# Designing a nanobody against a PemK/MazF family toxin

The target is a type II toxin-antitoxin system PemK/MazF family toxin from *Campylobacter helveticus*.

Target sequence: MSLNYNAIKQGDIWSIDFEPQVGEEITKVRPAVVIDIDDVGFRGVRMIVPITSWQKEFARYEWLLKLDDYKALGLNNLSCVNCHQVKSFSIQRFRKKIGELDFETLMQIHEKIVCMFHYDYSLIYEKL

Starting nanobody, numbered sequentially along the chain: QVQLQESGGGLVQPGGSLRLSCAASGRNFKIITGSWFRQAPGKEREFVAVALLFTRKTFYADSVQGRFTVSRDDAKNTVYLQMNSLKPEDTAVYYCAILVLIDGKTLRNYWGQGTQVTVSS

Co-folded model of the target and the binder:
Amino acid sequence: MSLNYNAIKQGDIWSIDFEPQVGEEITKVRPAVVIDIDDVGFRGVRMIVPITSWQKEFARYEWLLKLDDYKALGLNNLSCVNCHQVKSFSIQRFRKKIGELDFETLMQIHEKIVCMFHYDYSLIYEKL
Amino acid sequence: QVQLQESGGGLVQPGGSLRLSCAASGRNFKIITGSWFRQAPGKEREFVAVALLFTRKTFYADSVQGRFTVSRDDAKNTVYLQMNSLKPEDTAVYYCAILVLIDGKTLRNYWGQGTQVTVSS
């Protein structure tokens, strides 16, 4: 069954089929956040970051984002976003919409991703 | 919307220090990035420093690295630039630039009016 690409929005949380996998990649169906802008989604591919269960030792990893309000997000347990494991997936892997992040939390994910690169921050501001 | 008030500029001797402030006011907003730029007469505006909200990281232009420190006080919606070991080539109009999230939904950029820093004996 094909999803309409218009049903998937930036900041959505979907259950996504991660199989087949290699090495330490996430296996099976897991929740993930859609992080790319909707304008590029017409080709049926979206950029996502996976959500996994929170463990206390994860607090030291800057690329993990703890989701304290997991119940409001439609998640069953205390979870975190792994901002390092960005994937480009076909929408054919998407199973069910679980919830959606507020924009501030999405921006936190984006900032963590950008901080893993040597981004030139002088480029952020439009001239007014 | 959001309005900026810059302060702290002035005349200072080489080797001296100044602290610039950029206070933002408005309704229901958060500063996502707080930055400083500067423009000397006859030159293009150049990046000086930026402070990020979520990761708390700061970045600097090479010309000021080690001498300037950008910081923020989010409770006061204020971004600061501590300028130490000032040199005549630091003479410029300094501009605060901020990216803000308004009502949790809308991103907007704001620029200050500029404050003059003059480093001269």
């Amino acid at each position: 069954m094909s999803l309409n690409y218009n049903a998937i929005k930036q900041g959505d949380i979907w259950s996504i089929d991660f199989e087949p996998q290699v090495g330490e990649e996430i296996t099976k169906v897991r929740p993930a956040v859609v992080i790319d802008i909707d304008d590029v989604g017409f080709r049926g591919v979206r950029m996502i970051v996976p959500i996994t269960s929170w463990q206390k030792e994860f607090a030291r990893y800057e690329w993990l984002l703890k989701l304290d309000d997991y119940k409001a997000l439609g998640l069953n347990n205390l979870s975190c976003v792994n901002c390092h494991q960005v994937k480009s997936f076909s929408i054919q892997r998407f199973r069910k919409k679980i919830g959606e992040l507020d924009f501030e939390t999405l921006m936190q994910i984006h900032e963590k991703i950008v901080c893993m690169f040597h981004y030139d921050y002088s480029l952020i501001y439009e001239k007014l | 919307q959001v309005q900026l008030q810059e302060s702290g500029g002035g005349l200072v001797q080489p080797g001296g220090s100044l602290r610039l402030s950029c206070a933002a006011s408005g309704r229901n907003f958060k500063i996502i990035t707080g930055s400083w730029f500067r423009q000397a007469p006859g030159k293009e505006r150049e990046f000086v420093a930026v402070a990020l909200l979520f990761t708390r990281k700061t970045f600097y232009a090479d010309s000021v690295q080690g001498r300037f420190t950008v910081s923020r006080d989010d409770a006061k919606n204020t971004v600061y630039l501590q300028m130490n070991s000032l040199k005549p080539e630091d003479t410029a109009v300094y501009y605060c630039a901020i990216l803000v999230l308004i009502d949790g939904k809308t991103l907007r950029n704001y620029w200050g009016q500029g404050t003059q820093v003059t480093v001269s004996s």

All structures and binding effects here are computed predictions, not measurements.

## CDR1, CDR2 and the target's helical face

Does mutating the binder's Ile32 to Val gain or lose predicted affinity relative to the starting design?

Result: It loses predicted affinity. Both side chains rest against target Met107 from CDR1, but valine is one carbon smaller and may fit less snugly. Elsewhere, binder Trp111 loses its hydrogen bond to the backbone of target Glu126. The starting design remains the parent, the best design so far, on which the next mutations are made.

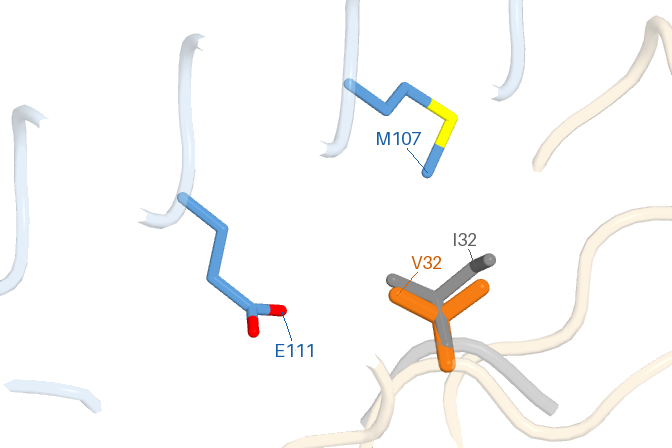
Ile32 to Val, with the old side chain in gray, the new one in orange, and target Met107 and Glu111 in blue. Dashes in these pictures mark polar contacts in a single prediction; the text follows the consensus of the predictions, so the two can differ.

Would a design with Lys30 to Asn and Phe54 to His outcompete the parent for the target?

Result: No, it is predicted to lose badly. In the parent, Lys30 of CDR1 forms a salt bridge with target Glu104, while Phe54 of CDR2 lies across target Glu104, Met107, Gln108 and Glu111. The new design cannot be placed reliably on the target. Losing the charge or making the ring smaller and more polar could each be responsible.

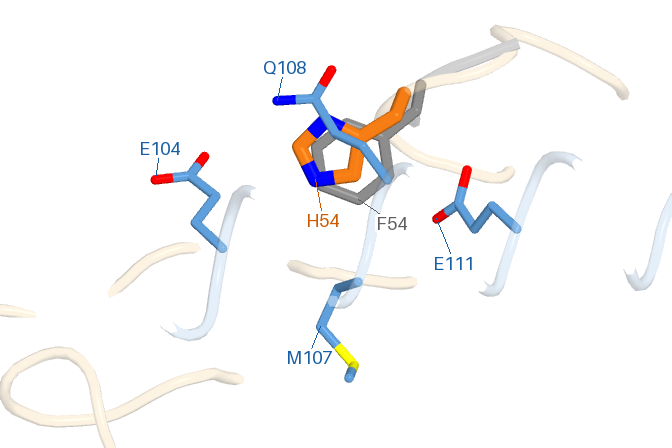
Phe54 to His, beside target Glu104, Met107, Gln108 and Glu111.

Would Ile32 to Tyr with Thr55 to Arg help or hurt the interaction?

Result: Hurt, and severely, in the prediction. The parent's Thr55 in CDR2 hydrogen-bonds to target Glu111 and nestles against target Lys112 and Cys115. Arginine might pair with the glutamate, but it is long and brings positive charge near the lysine. Tyrosine also adds bulk by target Met107. No dependable complex emerges to separate these possibilities.

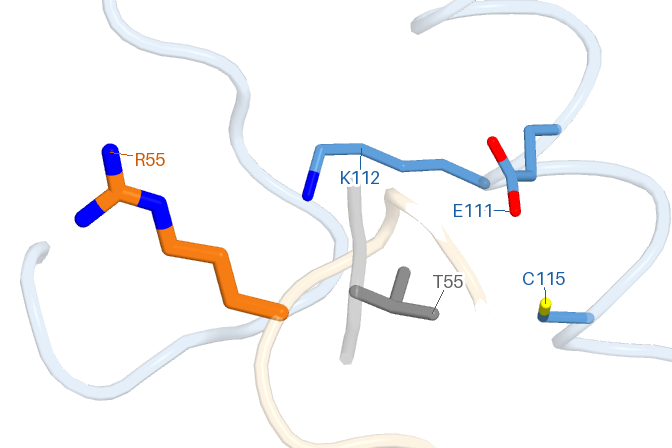
Thr55 to Arg, beside target Glu111, Lys112 and Cys115.

Does Leu52 to Phe with Leu101 to Phe represent an improvement in binding?

Result: No, a large predicted regression. Binder Leu52 in CDR2 sits against target Glu111 and Tyr121, and Leu101 in CDR3 meets target Phe103, Glu104 and Met107. Both positions stay hydrophobic, yet the binding arrangement becomes uncertain, suggesting that at least one ring is the wrong size or shape.

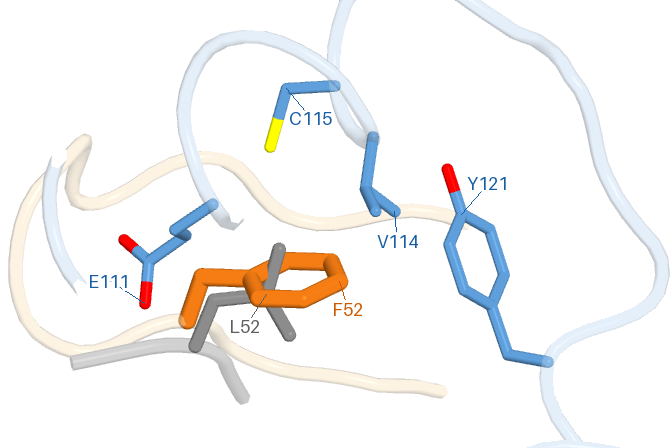
Leu52 to Phe, among target Glu111, Val114, Cys115 and Tyr121.

Is a design with Leu53 to Phe, Phe54 to Leu and Ile102 to Glu an improvement over the parent?

Result: No, it is a long step backward in computed binding, with no clear placement on the target. The parent's Leu53 only grazes target Glu111, and its Ile102 in CDR3 makes no lasting contact. Removing the well-packed Phe54 ring is therefore the likeliest cause, though it is not tested alone.

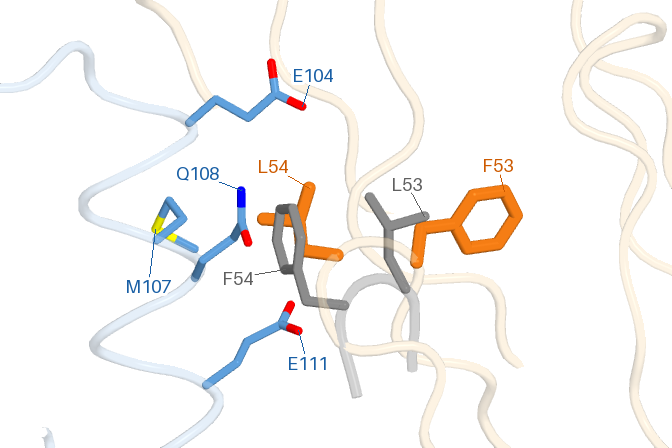
Phe54 to Leu and Leu53 to Phe, near target Glu104, Met107, Gln108 and Glu111.

With Leu52 to Arg and Leu107 to Tyr, does the nanobody bind more tightly than the parent?

Result: No, predicted binding is far weaker. Arginine puts a long, charged side chain where leucine lay against target Tyr121 and Glu111. Tyrosine adds bulk and a hydroxyl where Leu107 of CDR3 met the nonpolar target residues Phe103 and Met107. Either could spoil the packing, but the modelled complex is too uncertain to show how.

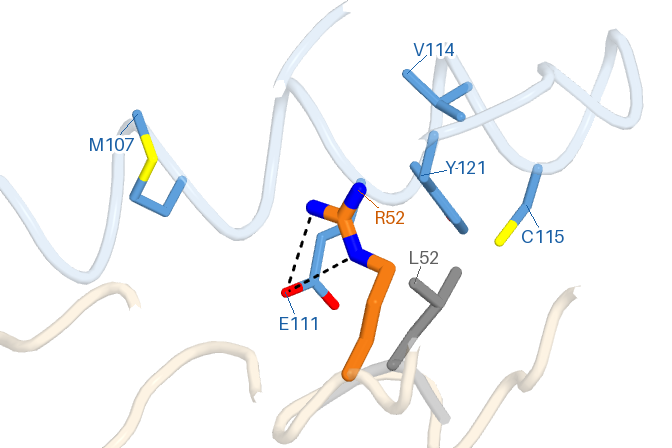
Leu52 to Arg, among target Met107, Glu111, Val114, Cys115 and Tyr121.

## The loops facing target Glu111 and Tyr125

Does Gly34 to Leu with Thr55 to Leu gain or lose affinity relative to the parent?

Result: It loses a great deal of predicted affinity and has no well-defined binding mode. Gly34 in CDR1 only brushes target Tyr125, but a glycine site may have no room for leucine. At binder position 55, leucine removes the hydroxyl that can bond to target Glu111.

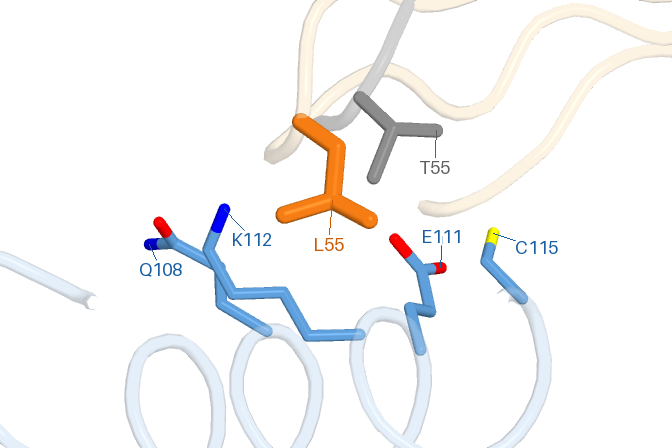
Thr55 to Leu, beside target Gln108, Glu111, Lys112 and Cys115.

Would a design with Thr33 to Ile, Leu53 to Lys and Arg56 to Glu outcompete the parent?

Result: Yes, the prediction suggests it would. In CDR1, position 33 trades hydrogen bonds with target Tyr125 for hydrophobic contact with target Ile124. In CDR2, Lys53 skims target Glu104 and Glu111, where a positive charge may be welcome. Glu56 lightly touches target Glu111, whereas the arginine had no regular partner.

The gain comes even though binder Ser35 stops packing against target Tyr125 and binder Trp111 loses its bond to the target Glu126 backbone. No single mutation can take the credit, and all three pass into the new parent.

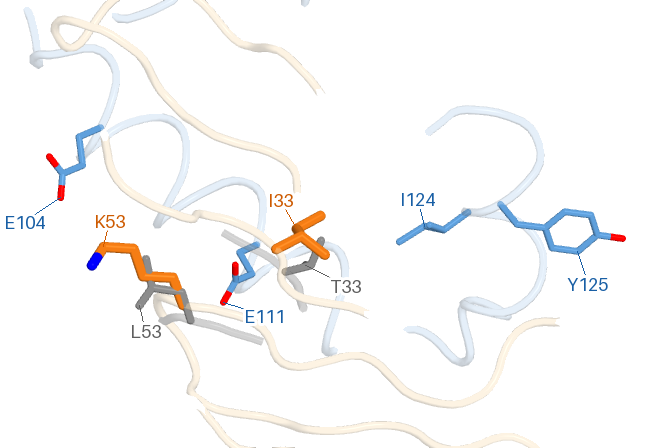
Thr33 to Ile and Leu53 to Lys, with target Glu104, Glu111, Ile124 and Tyr125.

## Hydrophobic packing across the loops

Would Lys53 to Pro, Leu99 to Tyr and Leu107 to Phe together help or hurt the interaction?

Result: They are predicted to hurt greatly, leaving no trustworthy complex. Lys53 touches the target only lightly, but proline could distort the backbone between binder Leu52 and Phe54. In CDR3, rings replace Leu99, which has no stable target contact, and Leu107, which leans on target Phe103 and Met107. Crowding there is another possibility.

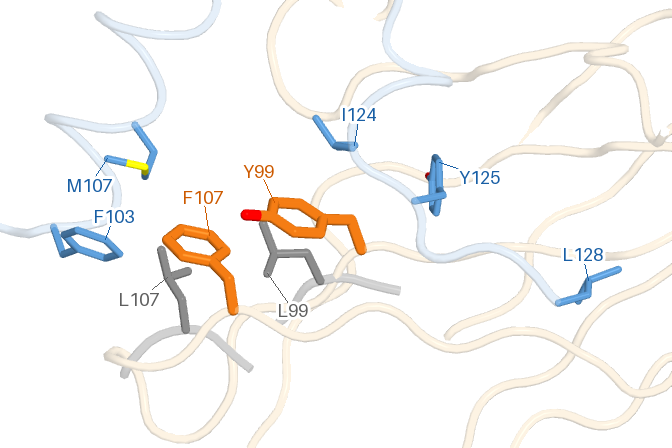
Leu107 to Phe and Leu99 to Tyr, with target Phe103, Met107, Ile124, Tyr125 and Leu128.

Does combining Leu52 to Ile, Thr55 to Ile and Leu101 to Lys improve binding?

Result: No, computed binding regresses sharply, and the new contacts cannot be read reliably. Ile52 shifts a branch point beside target Tyr121, Ile55 lacks a hydroxyl for target Glu111, and Lys101 brings charge to a site lined partly by target Phe103 and Met107. Any of these could contribute.

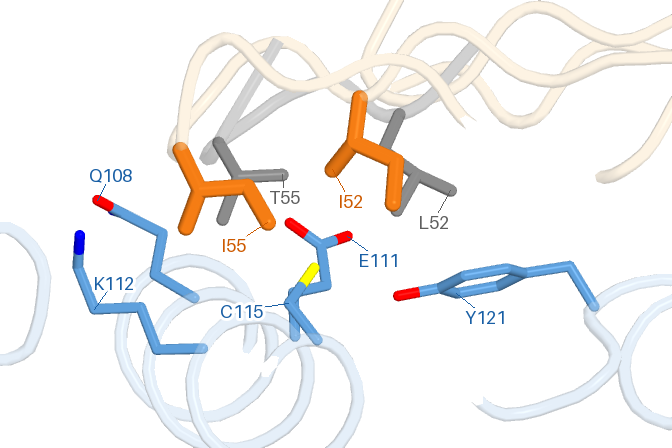
Thr55 to Ile and Leu52 to Ile, with target Gln108, Glu111, Lys112, Cys115 and Tyr121.

Is Leu52 to Thr with Leu101 to Lys an improvement over the parent?

Result: No, it is a major predicted setback, with no settled position on the target. Binder Thr55 is intact here, so replacing these two leucines is enough to do the damage. Threonine offers target Tyr121 less nonpolar surface, and any attraction between the lysine and target Glu104 fails to rescue the design.

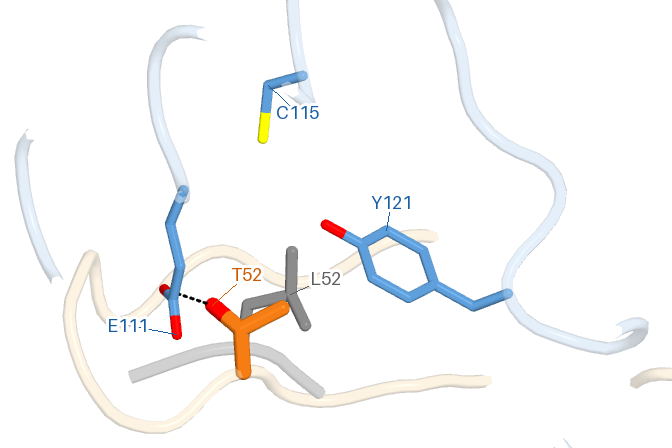
Leu52 to Thr, beside target Glu111, Cys115 and Tyr121.

Does a design with Ile32 to Leu, Ser35 to Leu and Leu52 to Lys bind more tightly than the parent?

Result: No, binding is expected to be much weaker. The mutations reshape the side chain against target Met107, enlarge a CDR1 serine that has no consistent contact in this parent, and put a charge beside target Tyr121. Without a credible complex, the blame cannot be apportioned.

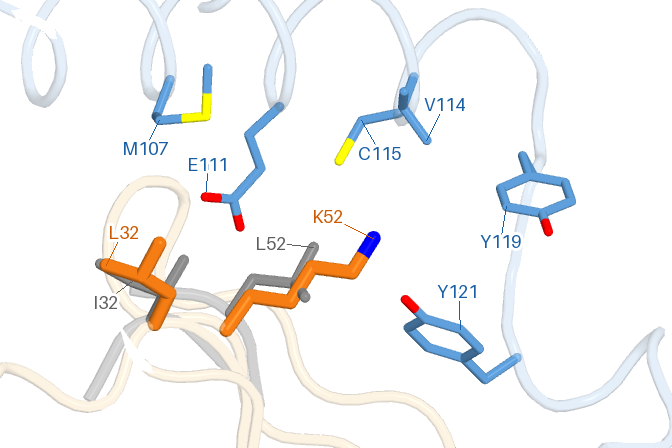
Leu52 to Lys and Ile32 to Leu, with target Met107, Glu111, Val114, Cys115, Tyr119 and Tyr121.

## CDR3 and the surface around target Tyr121

Does Thr106 to Ala with Asn109 to Asp gain or lose affinity relative to the parent?

Result: It gains predicted affinity. Both positions lie in CDR3, and neither threonine nor alanine at 106 keeps hold of the target. Asn109 lies against target Leu128 in this parent, whereas Asp109 meets target Tyr125. Its negative charge may also suit nearby target Lys127, though an indirect effect of alanine cannot be excluded. Both mutations are carried forward.

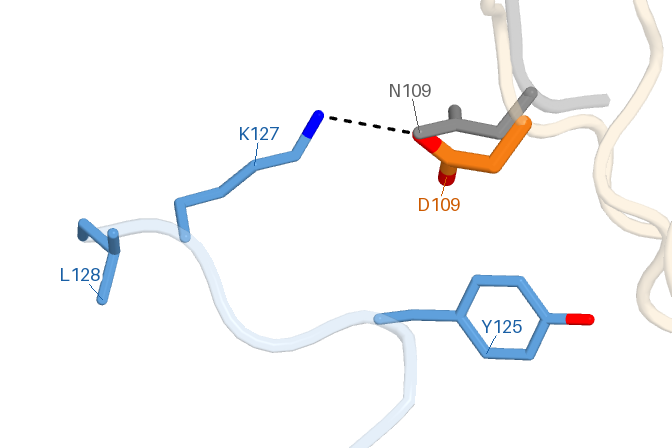
Asn109 to Asp, beside target Tyr125, Lys127 and Leu128.

Would a design with Lys30 to Tyr and Leu52 to Met outcompete the parent?

Result: No, it is predicted to lose by a wide margin, and its placement is unresolved. Tyrosine cannot keep the salt bridge to target Glu104. Methionine is hydrophobic, but it is unbranched and more flexible, so it may not reproduce leucine's fit against target Glu111 and Tyr121.

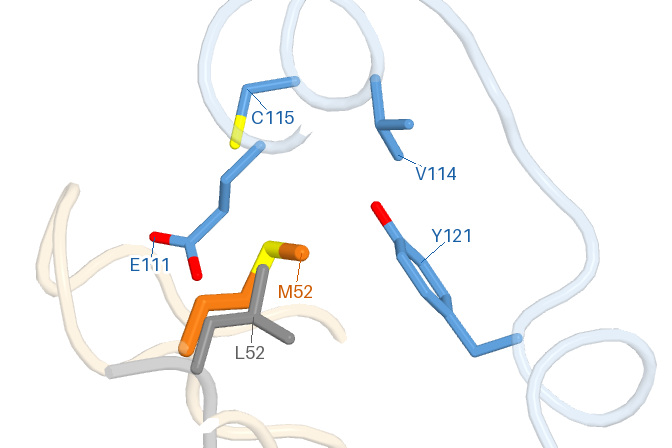
Leu52 to Met, among target Glu111, Val114, Cys115 and Tyr121.

Would Leu101 to Ile help or hurt the interaction?

Result: Help, according to the prediction. Isoleucine meets the same target residues as leucine, namely Phe103, Glu104 and Met107, while binder Ile32 loses its contact with that methionine. These contacts do not explain the gain. Branching closer to the backbone may steady CDR3 or refine the fit. Ile101 joins the parent.

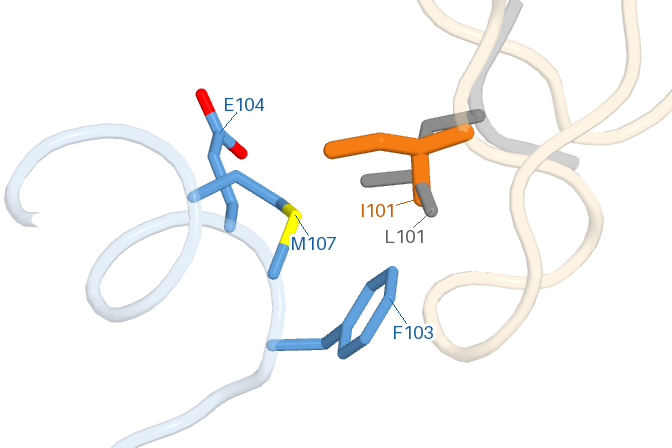
Leu101 to Ile, beside target Phe103, Glu104 and Met107.

Does Val50 to Ala with Leu52 to Lys represent an improvement in binding?

Result: No, a steep predicted regression, with no convincing bound structure. Both CDR2 residues press against target Tyr121 in the parent. Shrinking one and charging the other probably strips nonpolar cover from that ring, even though lysine could in principle pair with target Glu111.

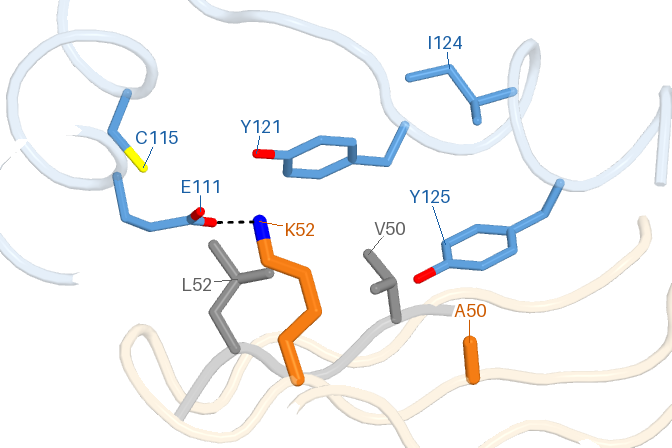
Leu52 to Lys and Val50 to Ala, with target Glu111, Cys115, Tyr121, Ile124 and Tyr125.

Is Phe59 to Ser with Gly104 to Met an improvement over the parent?

Result: No, modelled binding falls far behind. Phe59 in CDR2 lies against target Tyr121, and the small, polar serine gives up that contact. Position 104 in CDR3 only grazes target Phe103 with either residue. Salt bridges also disappear between binder Lys57 and target Glu62, and between binder Asp109 and target Lys127. The missing ring is the likelier cause, though the two mutations are not separated. The parent stands.

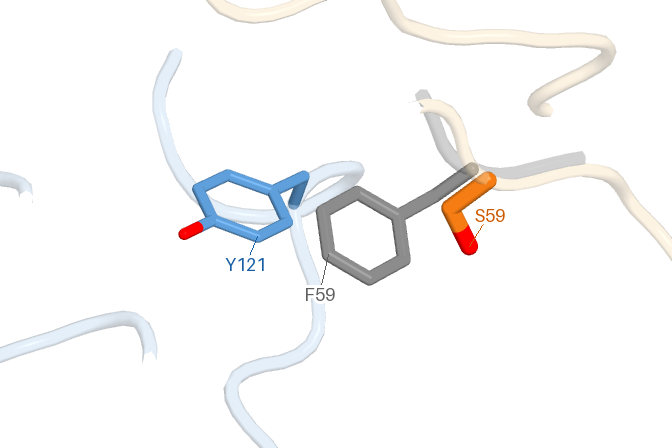
Phe59 to Ser, beside target Tyr121.

## The whole interface

The best design carries Thr33 to Ile, Leu53 to Lys, Arg56 to Glu, Leu101 to Ile, Thr106 to Ala and Asn109 to Asp. Its predicted binding is far better than that of the starting design, and its interface is modelled with confidence.

Best design: QVQLQESGGGLVQPGGSLRLSCAASGRNFKIIIGSWFRQAPGKEREFVAVALKFTEKTFYADSVQGRFTVSRDDAKNTVYLQMNSLKPEDTAVYYCAILVIIDGKALRDYWGQGTQVTVSS

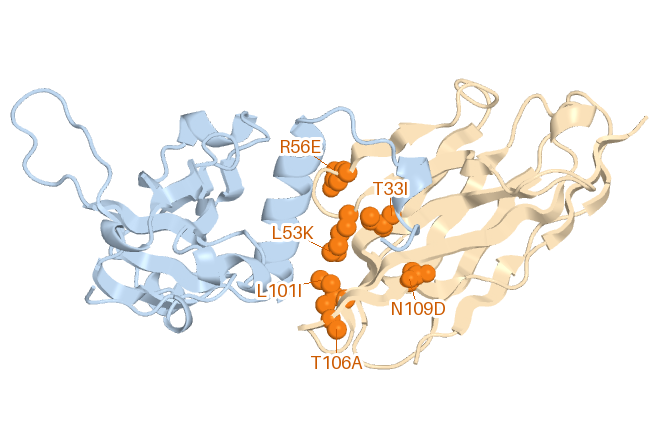
The whole complex, with the target in pale blue, the binder in pale orange and the side chains that differ from the start as orange spheres.

Along the target helix from Phe103 to Cys115, the predictions favor closely fitted hydrophobic side chains. Binder Phe54 spreads its ring across the helix, while binder Ile101 and Leu107 cover target Phe103 and Met107. Isoleucine over leucine at 101 is the only gain traced to a single mutation. Polar partners complete this face: a positive charge at binder position 30 for target Glu104, and a small hydroxyl-bearing side chain at 55 for target Glu111.

Around target Tyr121, the favored designs keep the binder's nonpolar Phe47, Val50, Leu52 and Phe59. Target Tyr125 is held by binder Ser35, Ala97 and Asp109, together with the framework rings of Phe37 and Trp111. Binder Lys57 and Asp109 supply complementary charges for target Glu62 and Lys127, respectively.

The predictions argue against shortening binder Ile32, adding rings or charge to the aliphatic contacts, and giving up Lys30, the Thr55 hydroxyl or the rings at 54 and 59. Every design that replaces Leu52 fares far worse. Apart from Ile32 to Val, these warnings rest on combined mutations, so each is an inference. Overall, the predictions favor preserving the CDR2 packing, making only subtle shape changes at 101, and exploring charge and hydrophobicity at the margins of the interface.